# Mutating a minibinder against HxlR

The target is the bacterial HTH-type transcriptional activator HxlR.

Target sequence: MQREINGRPVIETARGPVLTPCAPGSVLARLGDKWTILVVSMLALSPDAPMRFGAIKRGIPDISQRMLTLTLRNLERDGLVARYYHAEVPPRVEYELTARGRSMLGPLAAFTGWIRDTWQDIETSRRAFDEAEFERSGDGSKSKISL

Starting binder: SELRELIEKLYVLKVVIRFSDDPEMREEAQEIFDYVLRKFRERGGNLEEFKEALEDLKDFLEIADDEEIEEFLELVLKQYEEIKREYEEEMRRQ

Backbone model:
């Protein structure tokens, strides 16, 4: 009987189960990135019109020009965002989600909704963990490890 | 609007001043810029939109490829020649 985790087959080996990769390379790392999530969310706010680079940047606090550029470039490389250049003065470069990019919104909303509903409990648990770890260490220091 | 047209002229002239390799063109563009700026202020213009366009230019230069930049600069030069022609005609009438 084959086991699965999140639709991924588990390979049974002599040393125990091994989870098969769900996707090649760094796809999970790129699409799970904070800035990627925020940029996709920003573009979703304008479903009927592309957004200018500057408008996206202003809508995401603390994102740098370089980080937004890299994020948009990677989204374009992955086919999740379309980029439009308009030859006019001043020049206009705009971005929108592709159909593939929009297909990400359902799963994303489910995940961000879970975070919205759960984050306070998570933070409470983190504080409890840190407090307990501090107290187990006595005055807040670890014993020095020696031979 | 007339204020919007003046802002567009200020933008083109600033790009020429900043990016032209020809000192005579830069001096010429500066002269025209000062004239257009005076008209803009006399008509109660506010420089916020112009400053925003310059910030957007910084972003454009970072995100555009070489072909897009060349296309933009060609368009700027075309508009500069129109602005210059209008300026010279205006100076003859004064």
């Amino acid at each position: 009987m084959q086991r699965e985790i999140n639709g991924r087959p588990v390979i049974e080996t002599a040393r125990g189960p091994v989870l098969t990769p769900c996707a090649p390379g760094s796809v999970l790392a790129r699409l799970g990135d904070k800035w990627t999530i925020l940029v996709v969310s920003m573009l979703a706010l304008s479903p009927d019109a592309p957004m200018r680079f500057g408008a996206i940047k202003r809508g995401i606090p603390d994102i740098s020009q370089r980080m937004l550029t890299l994020t948009l470039r990677n989204l374009e490389r992955d086919g999740l965002v379309a980029r439009y250049y308009h030859a006019e003065v001043p020049p206009r470069v705009e971005y929108e989600l592709t159909a593939r990019g929009r297909s990400m919104l359902g799963p994303l909303a489910a995940f961000t909704g879970w975070i919205r509903d759960t984050w306070q409990d998570i933070e409470t648990s983190r504080r409890a963990f840190d407090e307990a770890e501090f107290e187990r260490s006595g005055d807040g220091s670890k014993s020095k490890i020696s031979l | 609007s007339e204020l919007r047209e003046l802002i567009e002229k200020l933008y083109v002239l600033k790009v020429v001043i900043r990016f032209s390799d020809d000192p005579e063109m830069r001096e010429e563009a500066q002269e025209i810029f000062d004239y257009v700026l005076r008209k803009f202020r006399e008509r109660g213009g506010n420089l916020e939109e112009f400053k925003e366009a310059l910030e957007d230019l910084k972003d454009f230069l970072e995100i555009a490829d070489d072909e897009e930049i060349e296309e933009f600069l060609e368009l700027v030069l075309k508009q500069y020649e129109e602005i210059k022609r209008e300026y010279e005609e205006e100076m003859r009438r004064q």

All structures and outcomes here are computed predictions, and none has been checked in the laboratory.

## E68F and L75P

The binder's Glu68 forms a salt bridge with target Arg83 and both packing and a backbone hydrogen bond with target Tyr85, while its Leu75 rests on target Glu88 and Val89. What happens with phenylalanine and proline in their places?

The variant badly underperforms the starting design in silico, and no reliable complex is predicted. Proline tends to disrupt helices, so it may distort helix 4, although the change at 68 could also contribute.

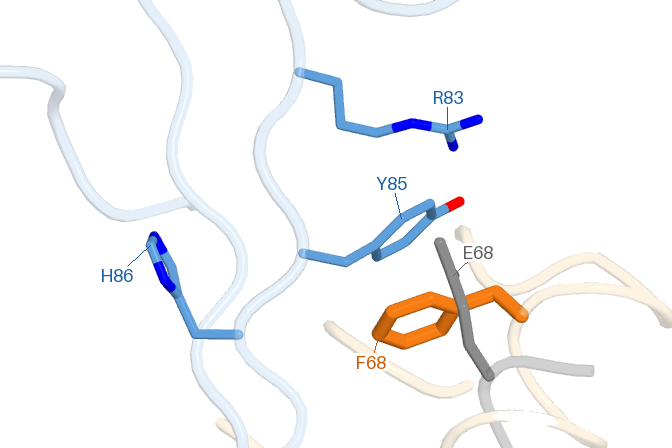
E68F near target Arg83, Tyr85 and His86, with the old side chain gray, the new one orange and target residues blue. Each close-up shows one of several predicted models, with close polar atoms joined by dashes; the discussion ignores those that don't recur across predictions.

## K58E and E62A

In binder helix 3, Lys58 grazes target Gln65 and Glu62 packs against it. How does the design respond to a charge reversal at 58 and a shorter side chain at 62?

It ranks better and becomes the parent sequence, the design on which the next mutations are made. Glu58 and Ala62 meet target Gln65 much as before, so the contacts leave the gain unexplained.

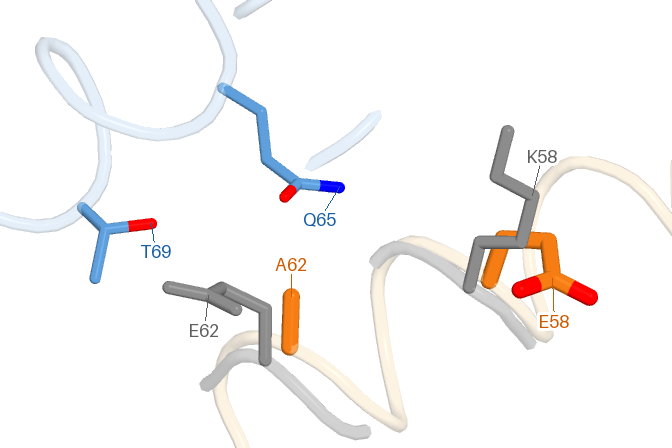
E62A and K58E beside target Gln65 and Thr69.

## V12L and F60M

The binder's Val12 brushes target Val89, and its Phe60 lies against target Tyr85, Pro91 and Val93. Can leucine and methionine, also hydrophobic, do these jobs?

The pair is far inferior by the score and is dropped. Leu12 now packs against target Val89, but Met60 keeps only Pro91. A flexible chain probably covers this patch less well than a broad, flat ring.

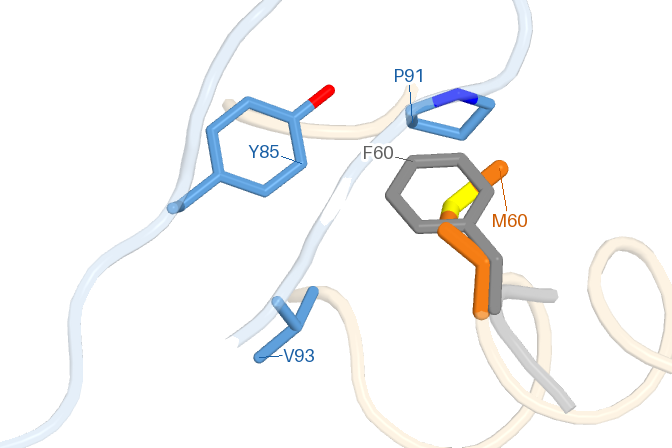
F60M with target Tyr85, Pro91 and Val93.

## F60K and E71S

Here binder Phe60, on its hydrophobic patch, becomes lysine, and Glu71, which starts out against target Ala87, becomes serine. How does this more polar combination fare?

It ranks far worse than the parent sequence, with no dependable pose. Burying a charge among nonpolar groups is costly, making Lys60 the likelier cause.

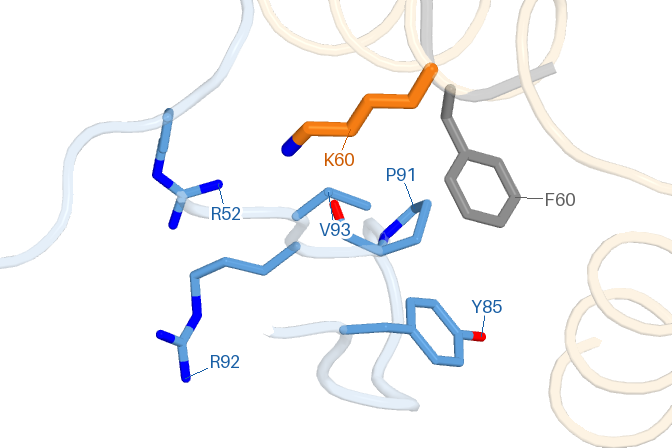
F60K overlaid on the parent's pose, near target Tyr85, Pro91 and Val93.

## D59N and E68D

The binder's Asp59 packs on target Phe53, pairs with Lys57 and hydrogen-bonds to Gln65; its Glu68 engages target Arg83 and Tyr85. What follows from neutralizing the first and shortening the second?

Though both mutations are conservative, the variant is predicted to bind much worse, and its placement is uncertain. Asn59 cannot form a salt bridge and Asp68 has less reach, but this step cannot separate their effects.

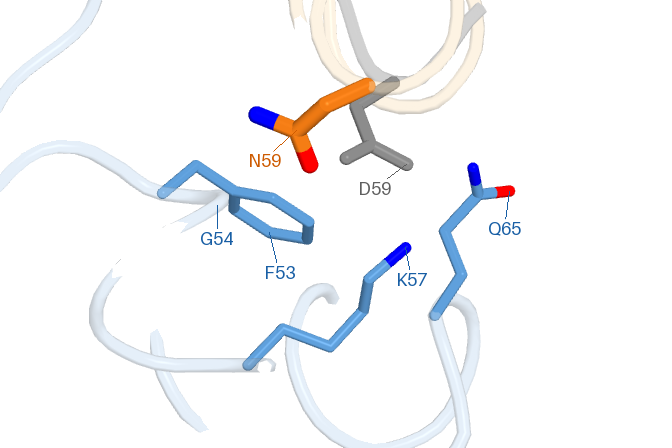
D59N overlaid on the parent's pose, near target Phe53, Lys57 and Gln65.

## F60L and L75K

Binder Phe60 covers target Tyr85, Pro91 and Val93, and binder Leu75 leans on target Ala87 and Glu88. Does leucine suit position 60, with lysine at 75 near that glutamate?

This combination underperforms by a wide margin in silico and yields no trustworthy pose. Leucine may be too small to replace the ring, and lysine may give up useful hydrophobic packing.

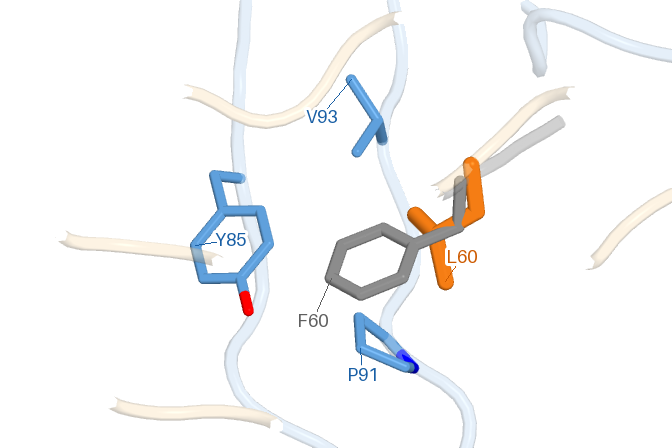
F60L with target Tyr85, Pro91 and Val93.

## E8L and D65T

Neither Glu8, in binder helix 1, nor Asp65, in a binder loop, touches the target consistently. Does replacing them with leucine and threonine matter?

The variant outperforms the parent sequence in silico and takes its place. Leu8 packs against target Val89, and Thr65 lightly touches target Arg83. Extra hydrophobic cover for the target's loop is a plausible reason, though the mutations share the credit.

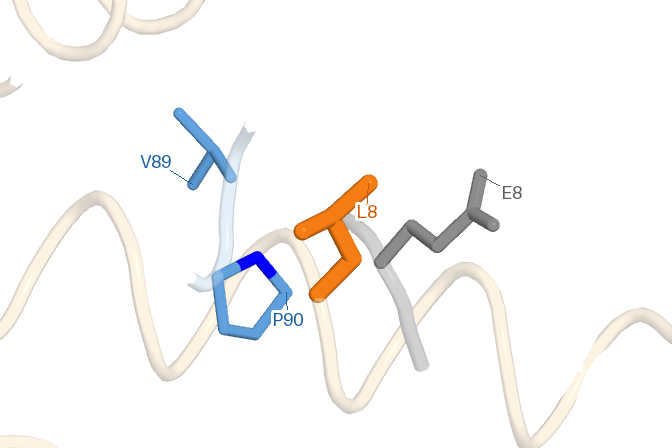
E8L beside target Val89 and Pro90.

## L8W, I63W and A64G

Binder Leu8 meets target Val89, and binder Ala64 skims target Arg83. The binder's Ile63 nestles against target Phe53, Thr69 and Val93, with a backbone hydrogen bond to Arg83. What do tryptophans at 8 and 63 and glycine at 64 bring?

The design ranks far worse, and the prediction cannot place it reliably. Tryptophan may overfill the space around position 63, while glycine could loosen the adjoining loop.

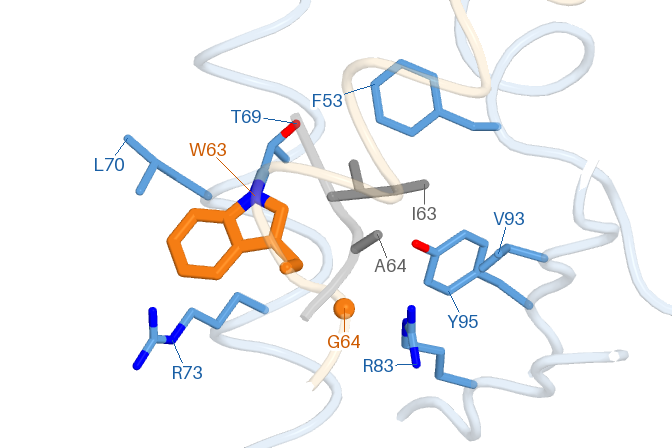
I63W and A64G near target Phe53, Thr69, Arg83 and Val93.

## A53L, D56E and F72L

The binder's Ala53 has no lasting target contact, its Asp56 grazes target Arg58, and its Phe72 packs on target Val89 and Pro91. What comes of enlarging the first two and trimming the third?

The result is superior by the score, and all three mutations are carried forward. Glu56 forms a salt bridge with target Arg52, Leu53 brushes target Pro90, and Leu72 keeps only Pro91. Binder Leu8 shifts from target Val89 to Pro90. Glutamate's longer reach may explain the gain, but it is not tested alone.

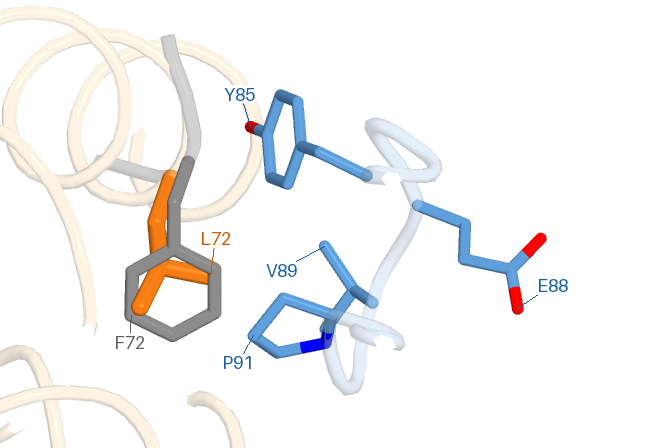
F72L with target Tyr85, Glu88, Val89 and Pro91.

## D59N and E68R

Binder Asp59 and Glu68 form salt bridges with target Lys57 and Arg83, respectively. What if asparagine returns at 59, this time with arginine at 68?

The ranking is essentially unchanged, and the parent sequence stays. Both bridges vanish, but Asn59 hydrogen-bonds to target Thr69 and Tyr95, and Arg68 still packs on target Tyr85. Binder Glu52 gains a bridge to target Arg58, while binder Ile63 leaves target Phe53 and Thr69. The new contacts apparently offset the losses. In hindsight, Asp68 looks the likelier problem in the earlier D59N step, although the parent sequence has since changed.

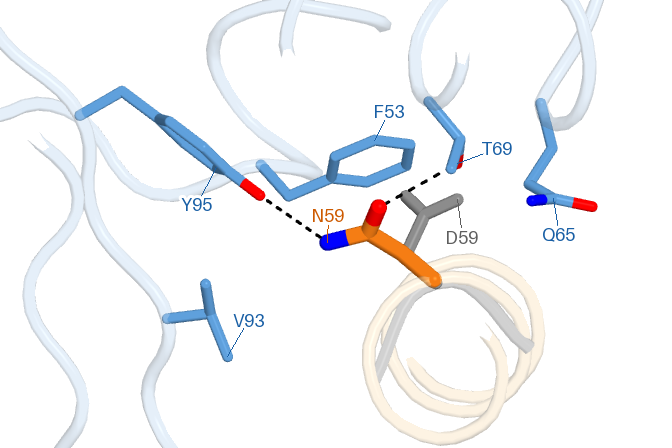
D59N near target Phe53, Thr69 and Tyr95, with the old binder overlaid on the new pose.

## F60Y and E68Q

Binder Phe60 and Glu68 both touch target Tyr85. How does the design fare with a hydroxyl added to the ring and an amide replacing the acid?

Predicted binding is much worse. Tyr60 retains the ring's packing and hydrogen-bonds to target Tyr85, but Gln68 hardly reaches that residue and has no bridge to Arg83. Binder Asp59 also loses target Lys57 and Gln65. The interface seems to shift unfavorably, and either mutation could be responsible.

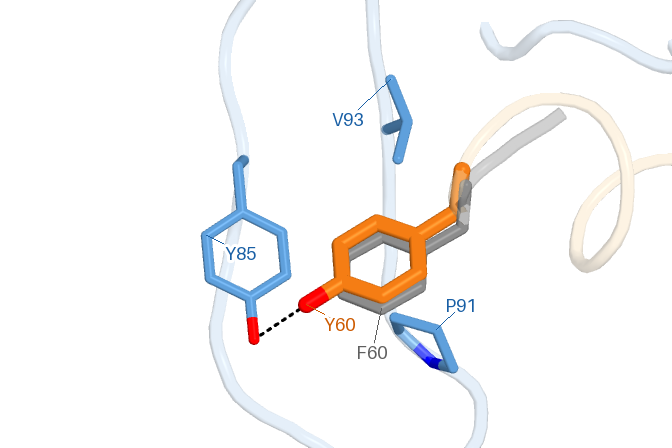
F60Y near target Tyr85, Pro91 and Val93, with the old binder overlaid on the new pose.

## D59Q, I63Y and L75W

Binder Asp59 and Ile63 share target Phe53, while binder Leu75 lies along target Ala87, Glu88 and Val89. Is a larger side chain at each position an advantage?

The variant falls far below the parent sequence in the ranking, without a credible pose. Crowding is a reasonable guess, especially as both aromatic replacements for Ile63 appear in poorly ranked designs.

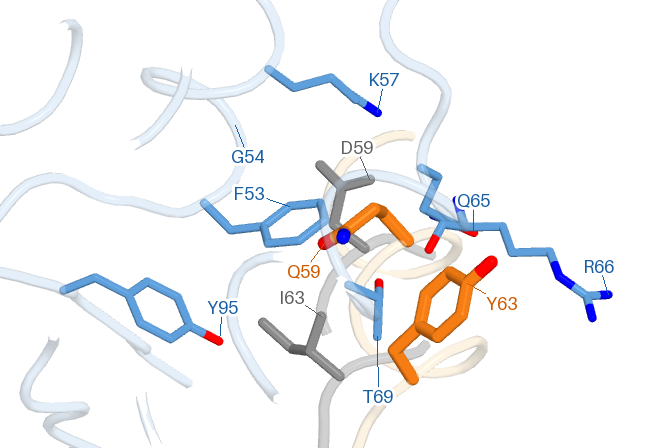
I63Y and D59Q overlaid on the parent's pose, near target Phe53, Lys57, Gln65 and Thr69.

## L72V and L75M

In binder helix 4, Leu72 touches target Pro91 and Leu75 follows the target loop from Ala87 to Val89. What do valine and methionine change?

The score barely moves, so neither is adopted. Val72 packs against target Tyr85 and Pro91, and Met75 preserves leucine's contacts. Both sites seem to accept modest hydrophobic substitutions.

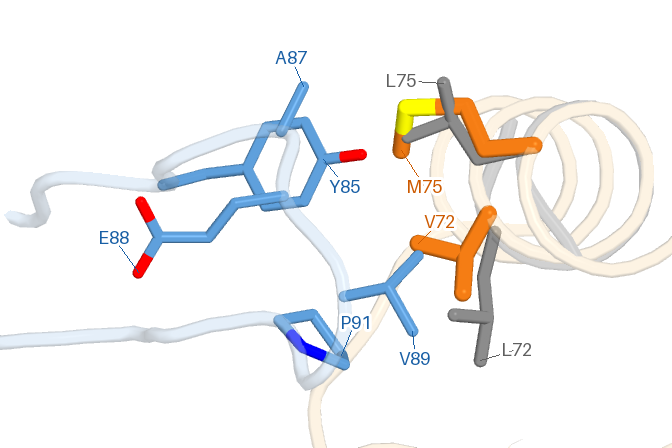
L75M and L72V along target Tyr85, Ala87, Glu88, Val89 and Pro91.

## A62Y and L72F

The binder's Ala62 sits against target Gln65, and its Leu72 against target Pro91. How do aromatic rings at both sites compare?

They perform about equally in silico, and the parent sequence is retained. Tyr62 spreads over target Gln65, Arg66 and Thr69. Phe72 regains target Val89, which binder Leu75 loses. There appears to be room for the rings, but wider contact brings no net benefit.

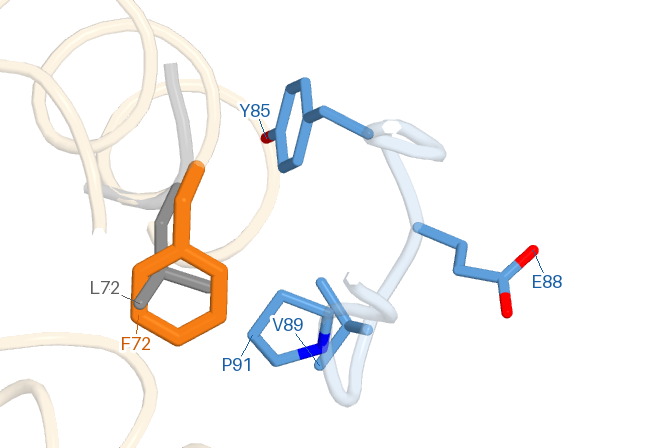
L72F with target Tyr85, Glu88, Val89 and Pro91.

## D59E and F60R

Binder Asp59 pairs with target Lys57, next to binder Phe60 on its hydrophobic patch. What is the effect of a longer acid and an arginine?

This variant is far inferior by the score and has no well-defined pose. Arginine probably suits the nonpolar patch poorly, and target Arg52 and Arg92 nearby may repel it. The share due to Glu59 is unknown.

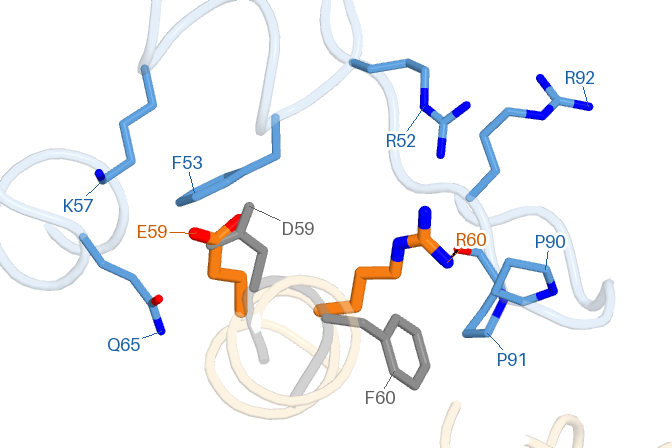
F60R and D59E near target Arg52, Phe53, Lys57, Pro91 and Arg92.

## L53E, E58T and A64R

Binder Leu53 and Ala64 lightly touch target Pro90 and Arg83, respectively, and binder Glu58 now makes a backbone hydrogen bond with target Gln65. How much do glutamate at 53, threonine at 58 and arginine at 64 matter at these peripheral sites?

Together they rank much worse, leaving the binder's position unresolved. Arg64 may be repelled by target Arg73 and Arg83, and threonine is a relatively poor helix former.

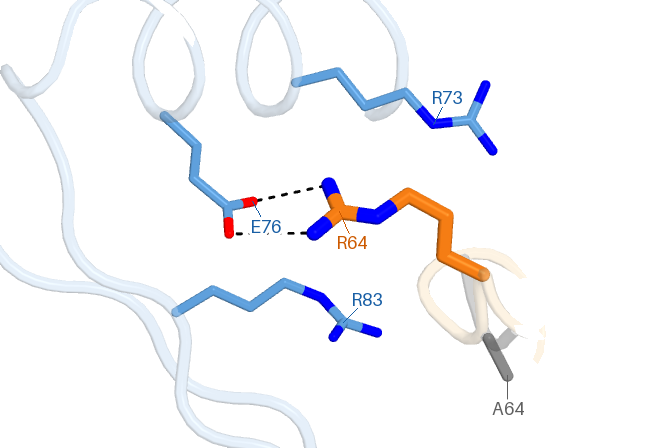
A64R near target Arg73, Glu76 and Arg83.

## D59W, A64Q and E68W

Binder Asp59 and Glu68 pair with target Lys57 and Arg83, and binder Ala64 grazes the latter. What happens when both acids become tryptophan and the alanine becomes glutamine?

The design underperforms heavily in silico, with no convincing complex. The bulky rings may crowd these sites without supplying the alternative polar contacts seen with Asn59.

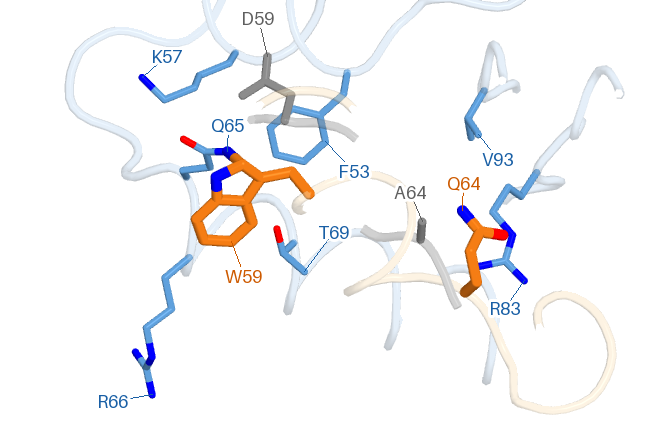
D59W and A64Q near target Phe53, Lys57, Gln65 and Arg83.

## What the predictions favor against HxlR

The best design carries E8L, A53L, D56E, K58E, E62A, D65T and F72L. It ranks far better than the start, and its interface is predicted with confidence.

Final binder: SELRELILKLYVLKVVIRFSDDPEMREEAQEIFDYVLRKFRERGGNLEEFKELLEELEDFLAIATDEEIEELLELVLKQYEEIKREYEEEMRRQ

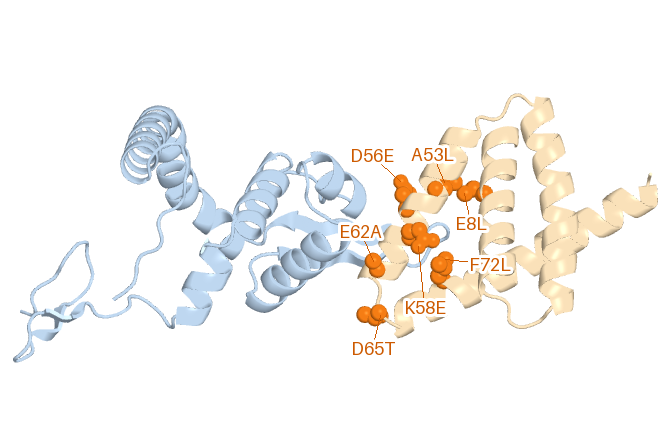
The final complex, with the target pale blue, the binder pale orange and side chains that differ from the start as orange spheres.

The predictions favor a hydrophobic center, with binder Phe60 on target Tyr85, Pro91 and Val93, and binder Ile63 on target Phe53, Thr69 and Val93. Every variant replacing either ranks far worse, though always with other mutations present.

Around that center, acidic binder residues meet basic target residues: Glu56 with Arg52, Asp59 with Lys57 and Glu68 with Arg83. The last two bridges appear dispensable when other contacts compensate.

The target loop from Ala87 to Pro91 favors nonpolar cover, supplied by binder Leu8, Tyr11, Leu72, Leu75 and Val76. Binder position 72 accommodates leucine, valine or phenylalanine, 75 accommodates methionine, and 62 takes small or large side chains.

Gains come from adjusting the edges while preserving the center. The predictions argue against charge at binder position 60, bulky rings at 59, 63 or 68, a shortened acid at 68, arginine at 64 and proline within helix 4.